# Mutating a minibinder against a VRR-NUC domain protein

A loop tryptophan, flanked by two lysines, is the landmark of this site on a VRR-NUC domain-containing protein from Ignavibacteriales. All structures and binding outcomes here were computed predictions, and none was measured in an experiment.

Target sequence: MSRADLNQSEIVRALRAVGATVHITSQVGGGFPDLVCAISGKNYLIEIKNKDARGKLSTSQLIFRDKWKGKVHVVETVDEALKVIGVNV

Starting binder, 73 residues: MEPLRRLGLNISREKYEALSRGALDLREIRRLFPSFEDASIYLAVAAALAASAGDRRRARKFKEAHRRVYRSW

Co-folded model of the target and the binder:
Amino acid sequence: MSRADLNQSEIVRALRAVGATVHITSQVGGGFPDLVCAISGKNYLIEIKNKDARGKLSTSQLIFRDKWKGKVHVVETVDEALKVIGVNV
Amino acid sequence: MEPLRRLGLNISREKYEALSRGALDLREIRRLFPSFEDASIYLAVAAALAASAGDRRRARKFKEAHRRVYRSW
Repeated sequence: MSRADLNQSEIVRALRAVGATVHITSQVGGGFPDLVCAISGKNYLIEIKNKDARGKLSTSQLIFRDKWKGKVHVVETVDEALKVIGVNV
Repeated sequence: MEPLRRLGLNISREKYEALSRGALDLREIRRLFPSFEDASIYLAVAAALAASAGDRRRARKFKEAHRRVYRSW
């Protein structure tokens, strides 16, 4: 199991533990973020920062982000993910 | 369909089935969803749910529909 897989698993587990529904959407493509997280009547798009990232968005990510009027939350840690949905850390 | 309803994204079973077969074009998809955001989330989650259920054909069709939305909306 890669370090990236462990990080995603930890984040998903923490979000579910506080009552959120989490859908893992990382394999959908089209620049779509890694997770859809639903809690308290709100849906959150979460992108998990890749430590191996070159710092550049792919063409598909740029196209998606251009059309997306909301926020894509970029997180690296469990604490950052919990803050997205309003959990004090 | 229940997980999708929990996201606040409700369409009829008839339209869900049509999407799962790839039977709706972009104009028809735009009529189902009030926004790019709702269409994108619905199709992405539907694809993920189908893949998790082992239904690769439906997962592919939902991903294809998502591709049309993200490329051409």

Each mutant was made from the working design, meaning the best one so far. Mutations always refer to the binder.

## P3K, E37R, K63R and V69A

In binder helix 4, Glu37 lay against the target's Trp68 and Lys69 and hydrogen-bonded to the Lys69 backbone. In helix 5, Lys63 bonded to the backbone of target Gln27 and touched Val28. Pro3 and Val69 grazed target His23 and Lys67, respectively.

The combination was predicted to diminish binding sharply, and no reliable pose emerged. Reversing a charge beside target Lys69 may have contributed.

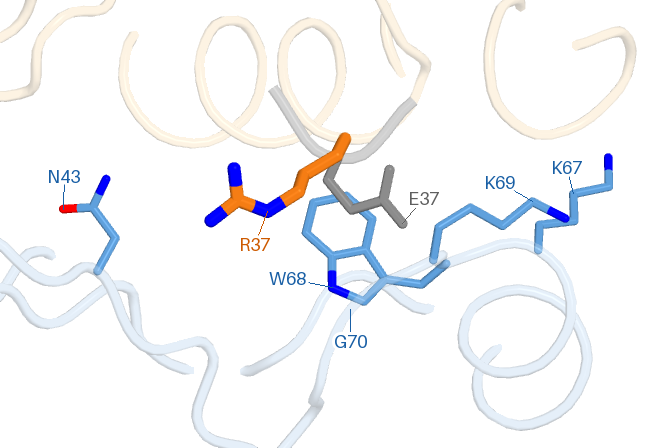
E37R near target Trp68 and Lys69, with the old side chain gray, the new one orange and target residues blue. Each close-up shows one of several predicted models, with close polar atoms joined by dashes; the text goes by what most predictions agree on, which may be fewer bonds.

## F36I, E37D, K63R and R71E

Phe36 in helix 4 sat against target Phe64, Lys67 and Trp68. Glu37 and Lys63 held their target loops, and Arg71's backbone bonded to target Lys67.

Predicted binding fell steeply. Ile36 made no lasting contact, and positions 63 and 71 lost their hydrogen bonds, although Asp37 added one to target Gly70. Lost aromatic packing was one plausible cause.

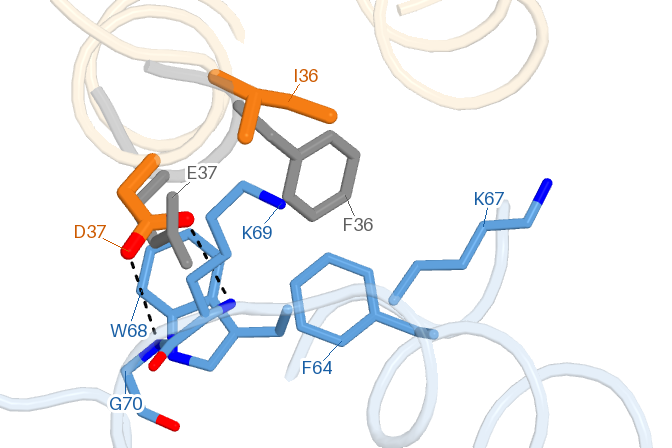
E37D and F36I beside target Phe64, Trp68 and Lys69.

## E37F, I41A, A48G and Y70R

Glu37 and Ile41 shared target Trp68, with Ile41 also reaching target Leu45, while Ala48 skimmed target Ile24 and Thr25. Tyr70 in helix 5 covered target Gly30, Ser60 and Ile63.

This mutant was predicted to diminish binding greatly and could not be placed with confidence. Removing nonpolar surface and a hydrogen bond together was probably too costly.

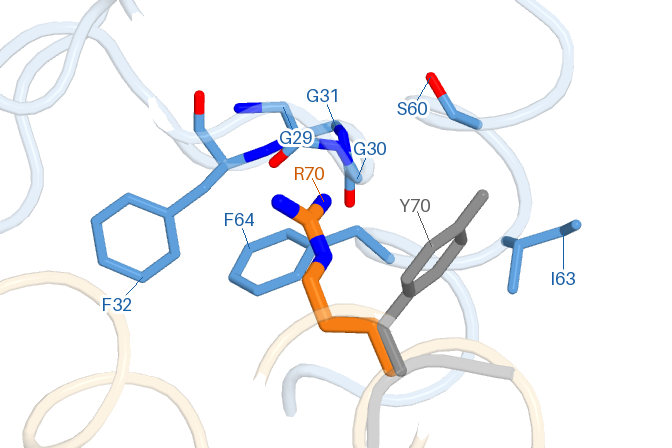
Y70R, laid onto the earlier design's pose, near target Gly30, Ser60 and Ile63.

## L7F

Leu7 in helix 1 touched target His23 and Asn43, its backbone bonding to the latter. Phenylalanine was predicted to diminish binding. It kept those interactions and added target Val36 and Ala38, so the contacts did not explain the loss.

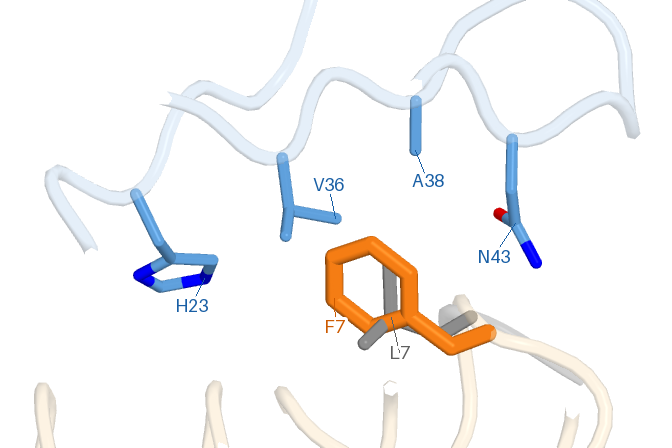
L7F among target His23, Val36, Ala38 and Asn43.

## E37D and Y42A

Glu37 bonded to the target's Lys69 backbone, whereas Tyr42 had no consistent partner. Predicted binding was essentially unchanged, and the starting design stayed.

Asp37 added a bond to target Gly70, and binder Ile41 gained target Val36 and Asn43. Losses at binder Leu7 and Arg71 may have offset these gains.

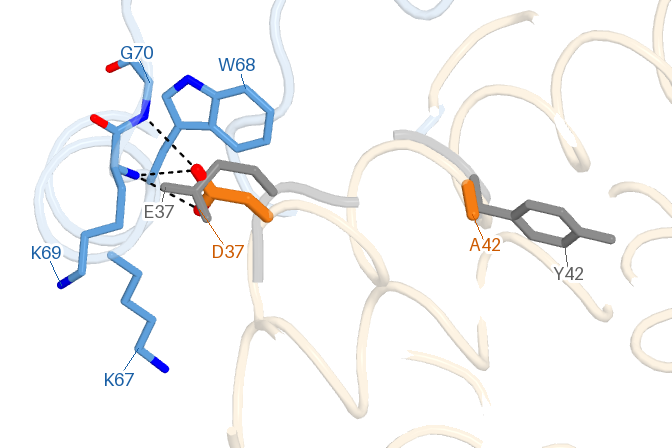
E37D and Y42A, shown with target Lys67 through Gly70.

## L7I, S40F, A44H and K63I

Ser40 brushed target Phe32 and Phe64, and Ala44 nestled against target Val28 and Phe32. Leu7 and Lys63 bonded to target Asn43 and Gln27, respectively.

Modelled binding was heavily diminished, with no dependable pose. Two rings may not have fitted where helix 4 had presented small side chains.

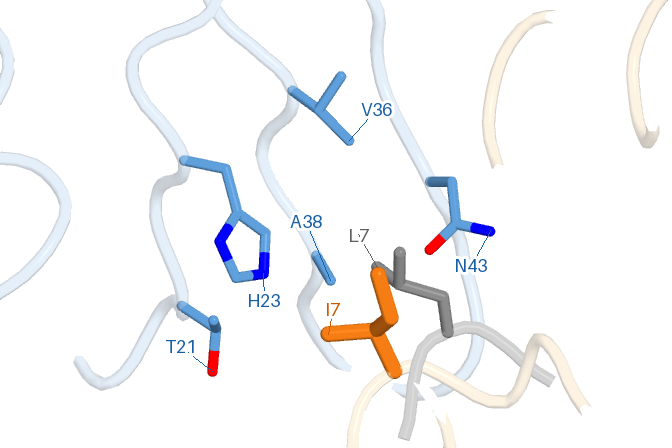
L7I, laid onto the earlier design's pose, near target His23, Val36 and Asn43.

## Y70F

Tyr70 rested on target Gly30, Ser60 and Ile63, with its backbone bonded to Lys67. Removing its hydroxyl left predicted binding about level, and the mutation was not kept.

Phe70 retained these partners and added target Phe64, while binder His66 and Arg71 each lost an interaction. The hydroxyl appeared dispensable.

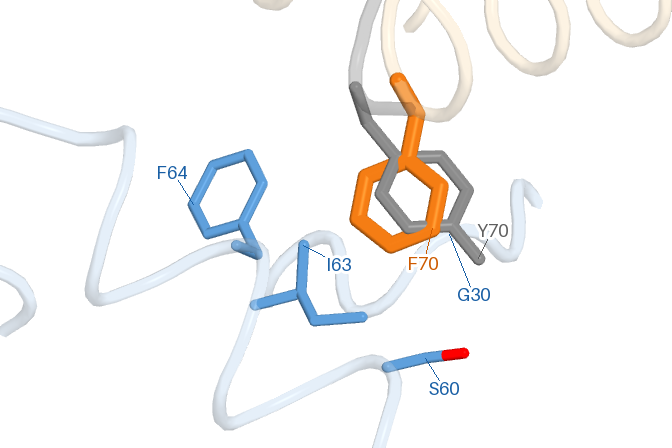
Y70F against target Gly30, Ser60, Ile63 and Phe64.

## L26M, E37D, A47M and K61A

Leu26 and Lys61 had no stable target contacts, Glu37 held target Trp68 and Lys69, and Ala47 in helix 4 just reached target Val28. Together the mutations were predicted to boost binding, and all four entered the working design.

Met47 extended over target Gln27 and Val28, and Asp37 bonded to the target backbone at both Lys69 and Gly70. Methionine's flexible, nonpolar reach was a plausible contributor, but no mutation's share was isolated.

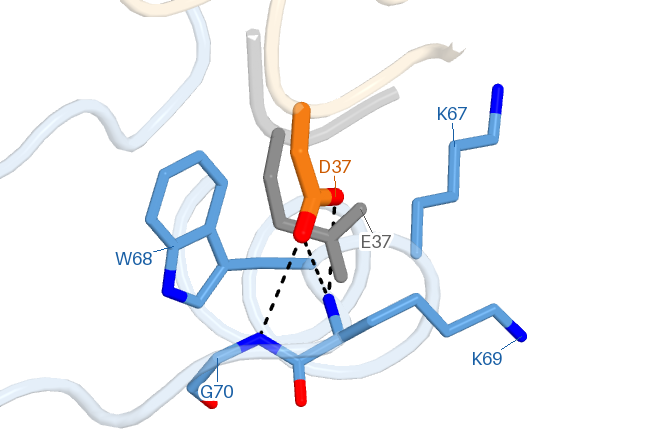
E37D beside target Trp68, Lys69 and Gly70.

## Y70F with Asp37 and Met47 present

Tyr70 now touched target Phe64 as well as Gly30, Ser60 and Ile63. Here phenylalanine was predicted to boost binding, and it was carried forward.

Its partners were the same, so contacts offered no explanation. A less polar ring may have suited this patch, although the earlier neutral result suggested that any benefit depended on the surrounding sequence.

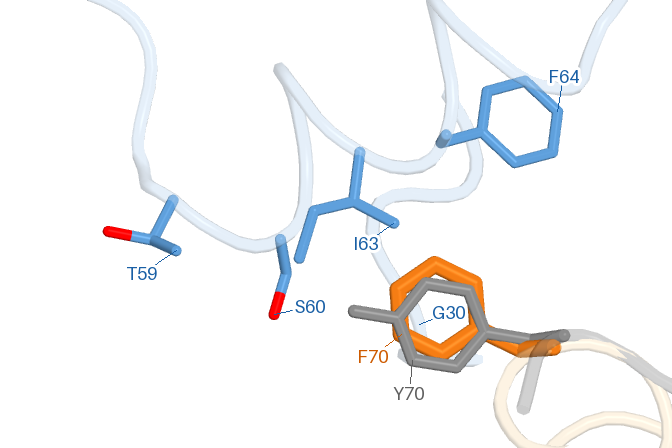
Y70F near target Gly30, Ser60, Ile63 and Phe64.

## L7Q, D37Y, S40I and M47I

Leu7 and Ser40 made only glancing contacts, Asp37 bonded to the target's Lys69 loop, and Met47 covered target Gln27 and Val28. A large drop in binding was predicted.

Tyr37 kept only target Trp68, and Ile47 only target Val28. Ile40 gained target Phe32 and Trp68, but binder Phe36 lost target Phe64, hinting that added bulk displaced a neighbour.

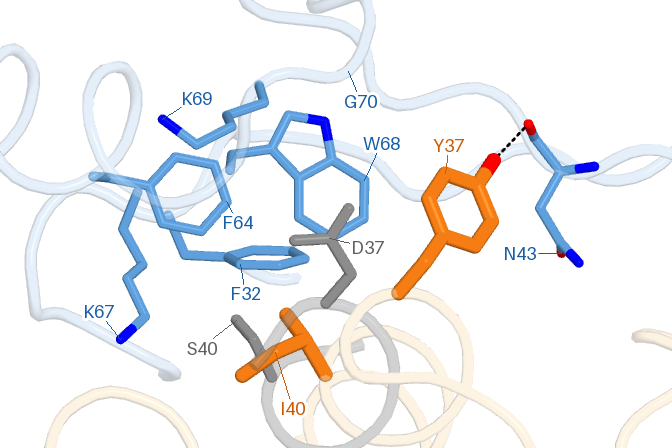
D37Y and S40I near target Phe32, Phe64, Trp68 and Lys69.

## L7I, A48W, L49I and R71F

Leu49 leaned on target His23, and Ala48 skimmed the target strand from His23 to Thr25. Leu7 and Arg71 grazed target Asn43 and Lys67, respectively.

These mutations were predicted to diminish binding severely, leaving no trustworthy pose. Tryptophan may have been too large to sit over the strand.

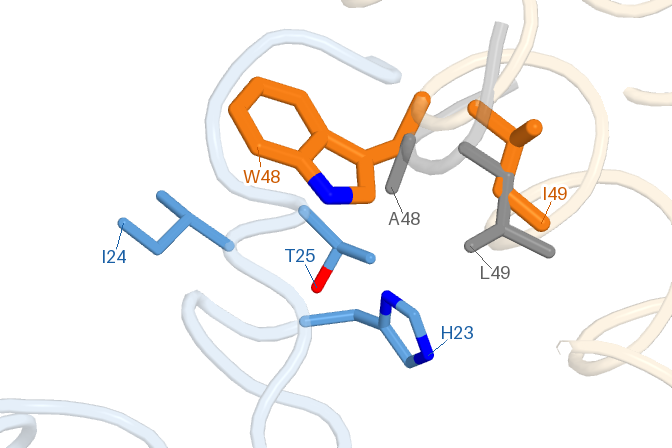
A48W and L49I by target His23, Ile24 and Thr25.

## I41L and S72N

Ile41 contacted target Val36, Leu45 and Trp68, while Ser72 had no regular partner. The pair was predicted to boost binding and joined the working design.

Leu41 kept only target Val36 and Trp68, and Asn72 remained unengaged. Leucine's different branching may have fitted the helix better, but the contacts did not account for the gain.

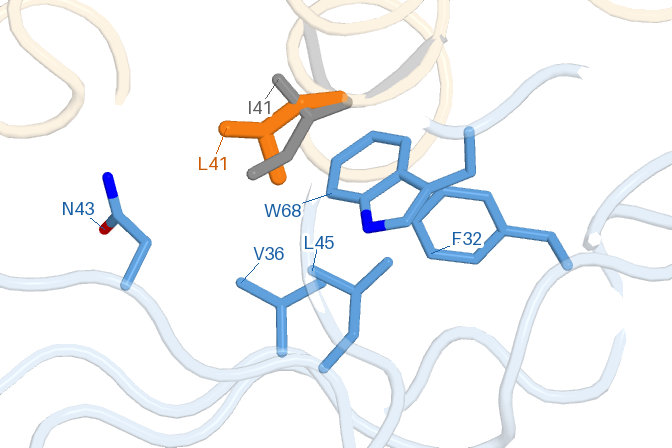
I41L among target Phe32, Val36, Leu45 and Trp68.

## L7N, D37F, L41F and H66L

Leu7 brushed target Asn43, Asp37 and Leu41 both met target Trp68, and His66 in helix 5 lay on target Val28 and Phe32. Computed binding was greatly diminished.

No convincing pose was found. Phenylalanine's side chain could not have replaced Asp37's hydrogen bonds, one possible cause among several.

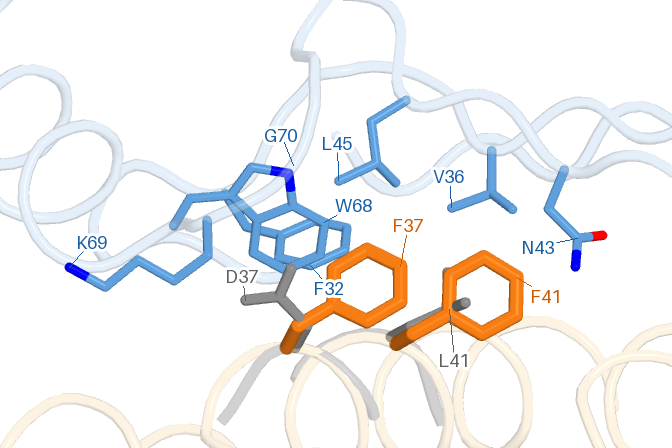
L41F and D37F near target Val36, Trp68 and Lys69.

## L7F, D37E, V45Y and A48E

Binder Val45 sat on target His23 and Val36, Asp37 bonded to target Lys69 and Gly70, and Leu7 and Ala48 touched lightly. The set was predicted to diminish binding substantially.

Glu37 lost the Gly70 bond, yet Tyr45 bonded to target Asn43 and Glu48 pressed on target His23 and Ile24. Larger residues may have wedged helix 4 away from the strands.

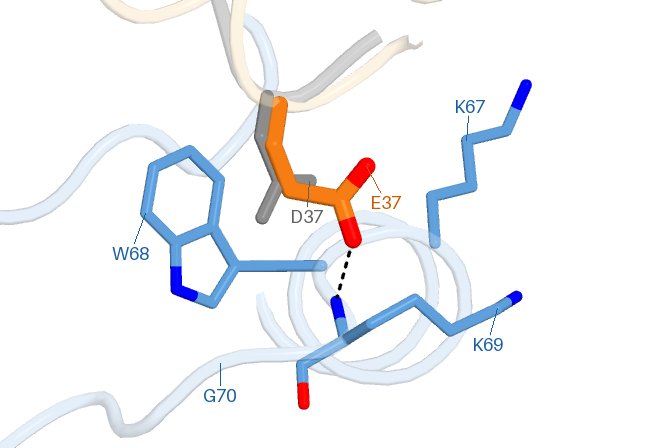
D37E beside target Trp68, Lys69 and Gly70.

## L41F and A44V

Leu41 met target Val36 and Trp68, and Ala44 met target Val28 and Phe32. Enlarging both was predicted to diminish binding sharply.

Phe41 added target Asn43 and Leu45, and Val44 added target Thr25. However, binder Val45 lost both its partners and Met47 lost target Gln27, suggesting that overfilling shifted the helix.

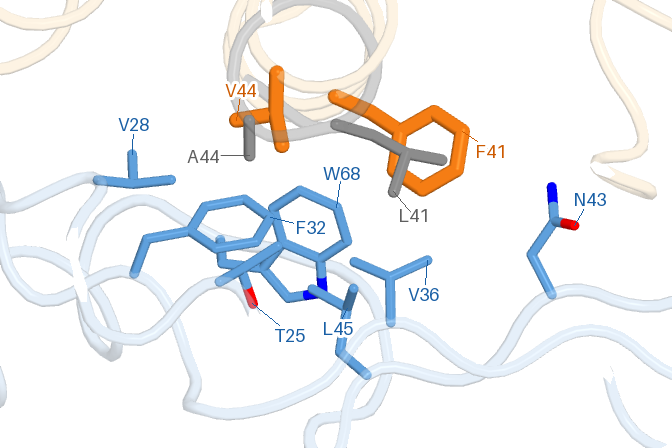
L41F and A44V among target Val28, Phe32, Val36 and Trp68.

## F36W and M47N

Phe36 engaged target Phe64, Lys67 and Trp68, while Met47 spanned target Gln27 and Val28. Predicted binding dropped far below that of the working design.

Trp36 kept the same partners, but Asn47 scarcely reached Val28, and binder Phe70 lost target Gly30 and Ser60. The bigger ring, the shorter polar residue or both could have been responsible.

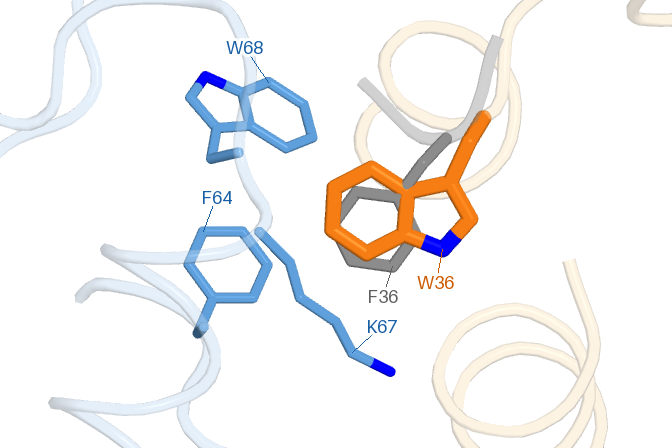
F36W against target Phe64, Lys67 and Trp68.

## F36M and V45I

Phe36 lay against the target's Phe64, Lys67 and Trp68, and Val45 against its His23 and Val36. This pair was predicted to diminish binding greatly.

Ile45 preserved valine's contacts, whereas Met36 retained only Lys67 and binder Leu41 lost target Trp68. That pointed to a need for a ring at position 36, without proving it.

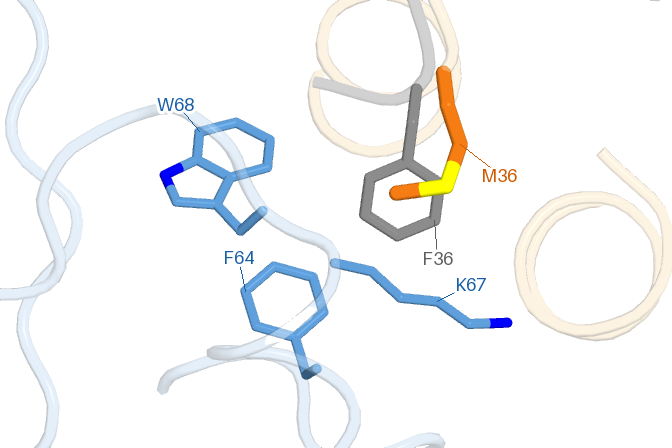
F36M near target Phe64, Lys67 and Trp68.

## D37Y

Asp37 touched target Trp68 and Lys69 and bonded to the Lys69 and Gly70 backbone. Tyrosine was predicted to diminish binding.

Only the Trp68 contact survived. A small carboxylate can accept hydrogen bonds from neighbouring backbone amides, and ring packing apparently could not compensate for their loss.

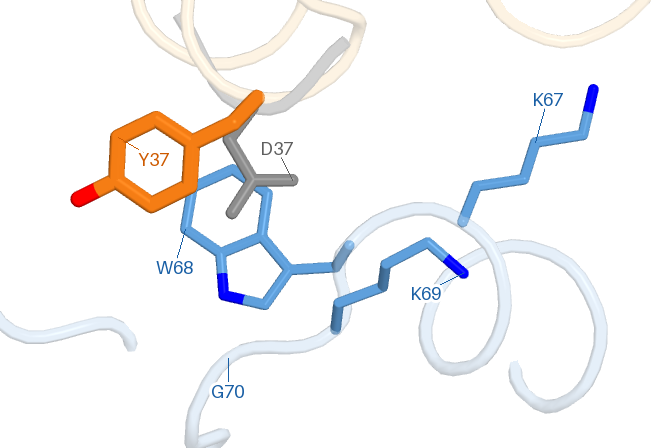
D37Y beside target Trp68, Lys69 and Gly70.

## A48L

Ala48 made only faint contact with target His23, Ile24 and Thr25. This single mutation was predicted to diminish binding severely.

Leu48 reached target Thr25 and Val28, but binder Val45, Met47 and Leu49 lost target Val36, Gln27 and His23, respectively. Alanine's small size probably let its neighbours settle onto the target.

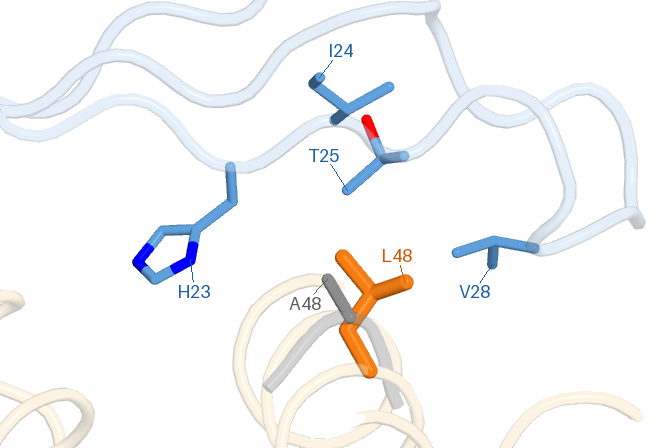
A48L near target His23, Ile24, Thr25 and Val28.

## What this target wants from a binder

Best design overall: MEPLRRLGLNISREKYEALSRGALDMREIRRLFPSFDDASLYLAVAMALAASAGDRRRARAFKEAHRRVFRNW

It carried L26M, E37D, I41L, A47M, K61A, Y70F and S72N. Together these were predicted to boost binding greatly over the start, with a confidently modelled interface.

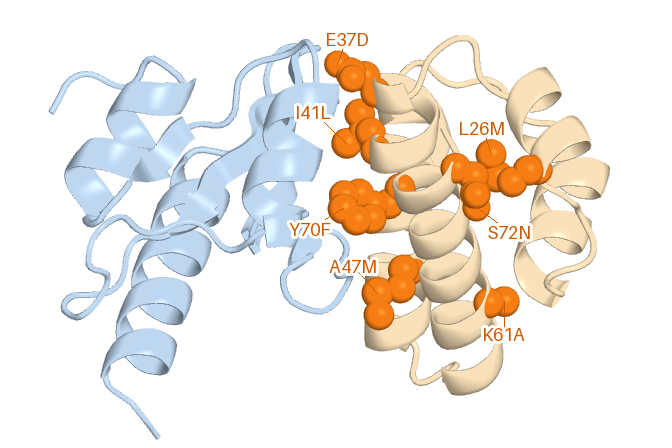
The final complex, with the target pale blue, the binder pale orange and side chains that differ from the start as orange spheres.

The predictions favored an interface carried by binder helices 4 and 5. Around target Trp68, they favored phenylalanine at binder position 36, a short acidic residue at 37 to bond with the loop backbone, and an aliphatic residue such as leucine at 41. Further along helix 4, alanines at 44 and 48 appeared to leave room for Val45 and Leu49 to meet target His23, and for Met47 to cover target Gln27 and Val28.

On helix 5, the favored design kept Lys63 and His66 against the target's Val28 loop, and placed Phe70 on target Ile63 and Phe64. Several of these preferences rested only on combined mutations.

The clearest things to avoid, each predicted to diminish binding alone, were leucine at 48, tyrosine at 37 and phenylalanine at 7. Added bulk at 40, 41, 44 or 45 was also suspect, since new contacts there often came at a neighbour's expense.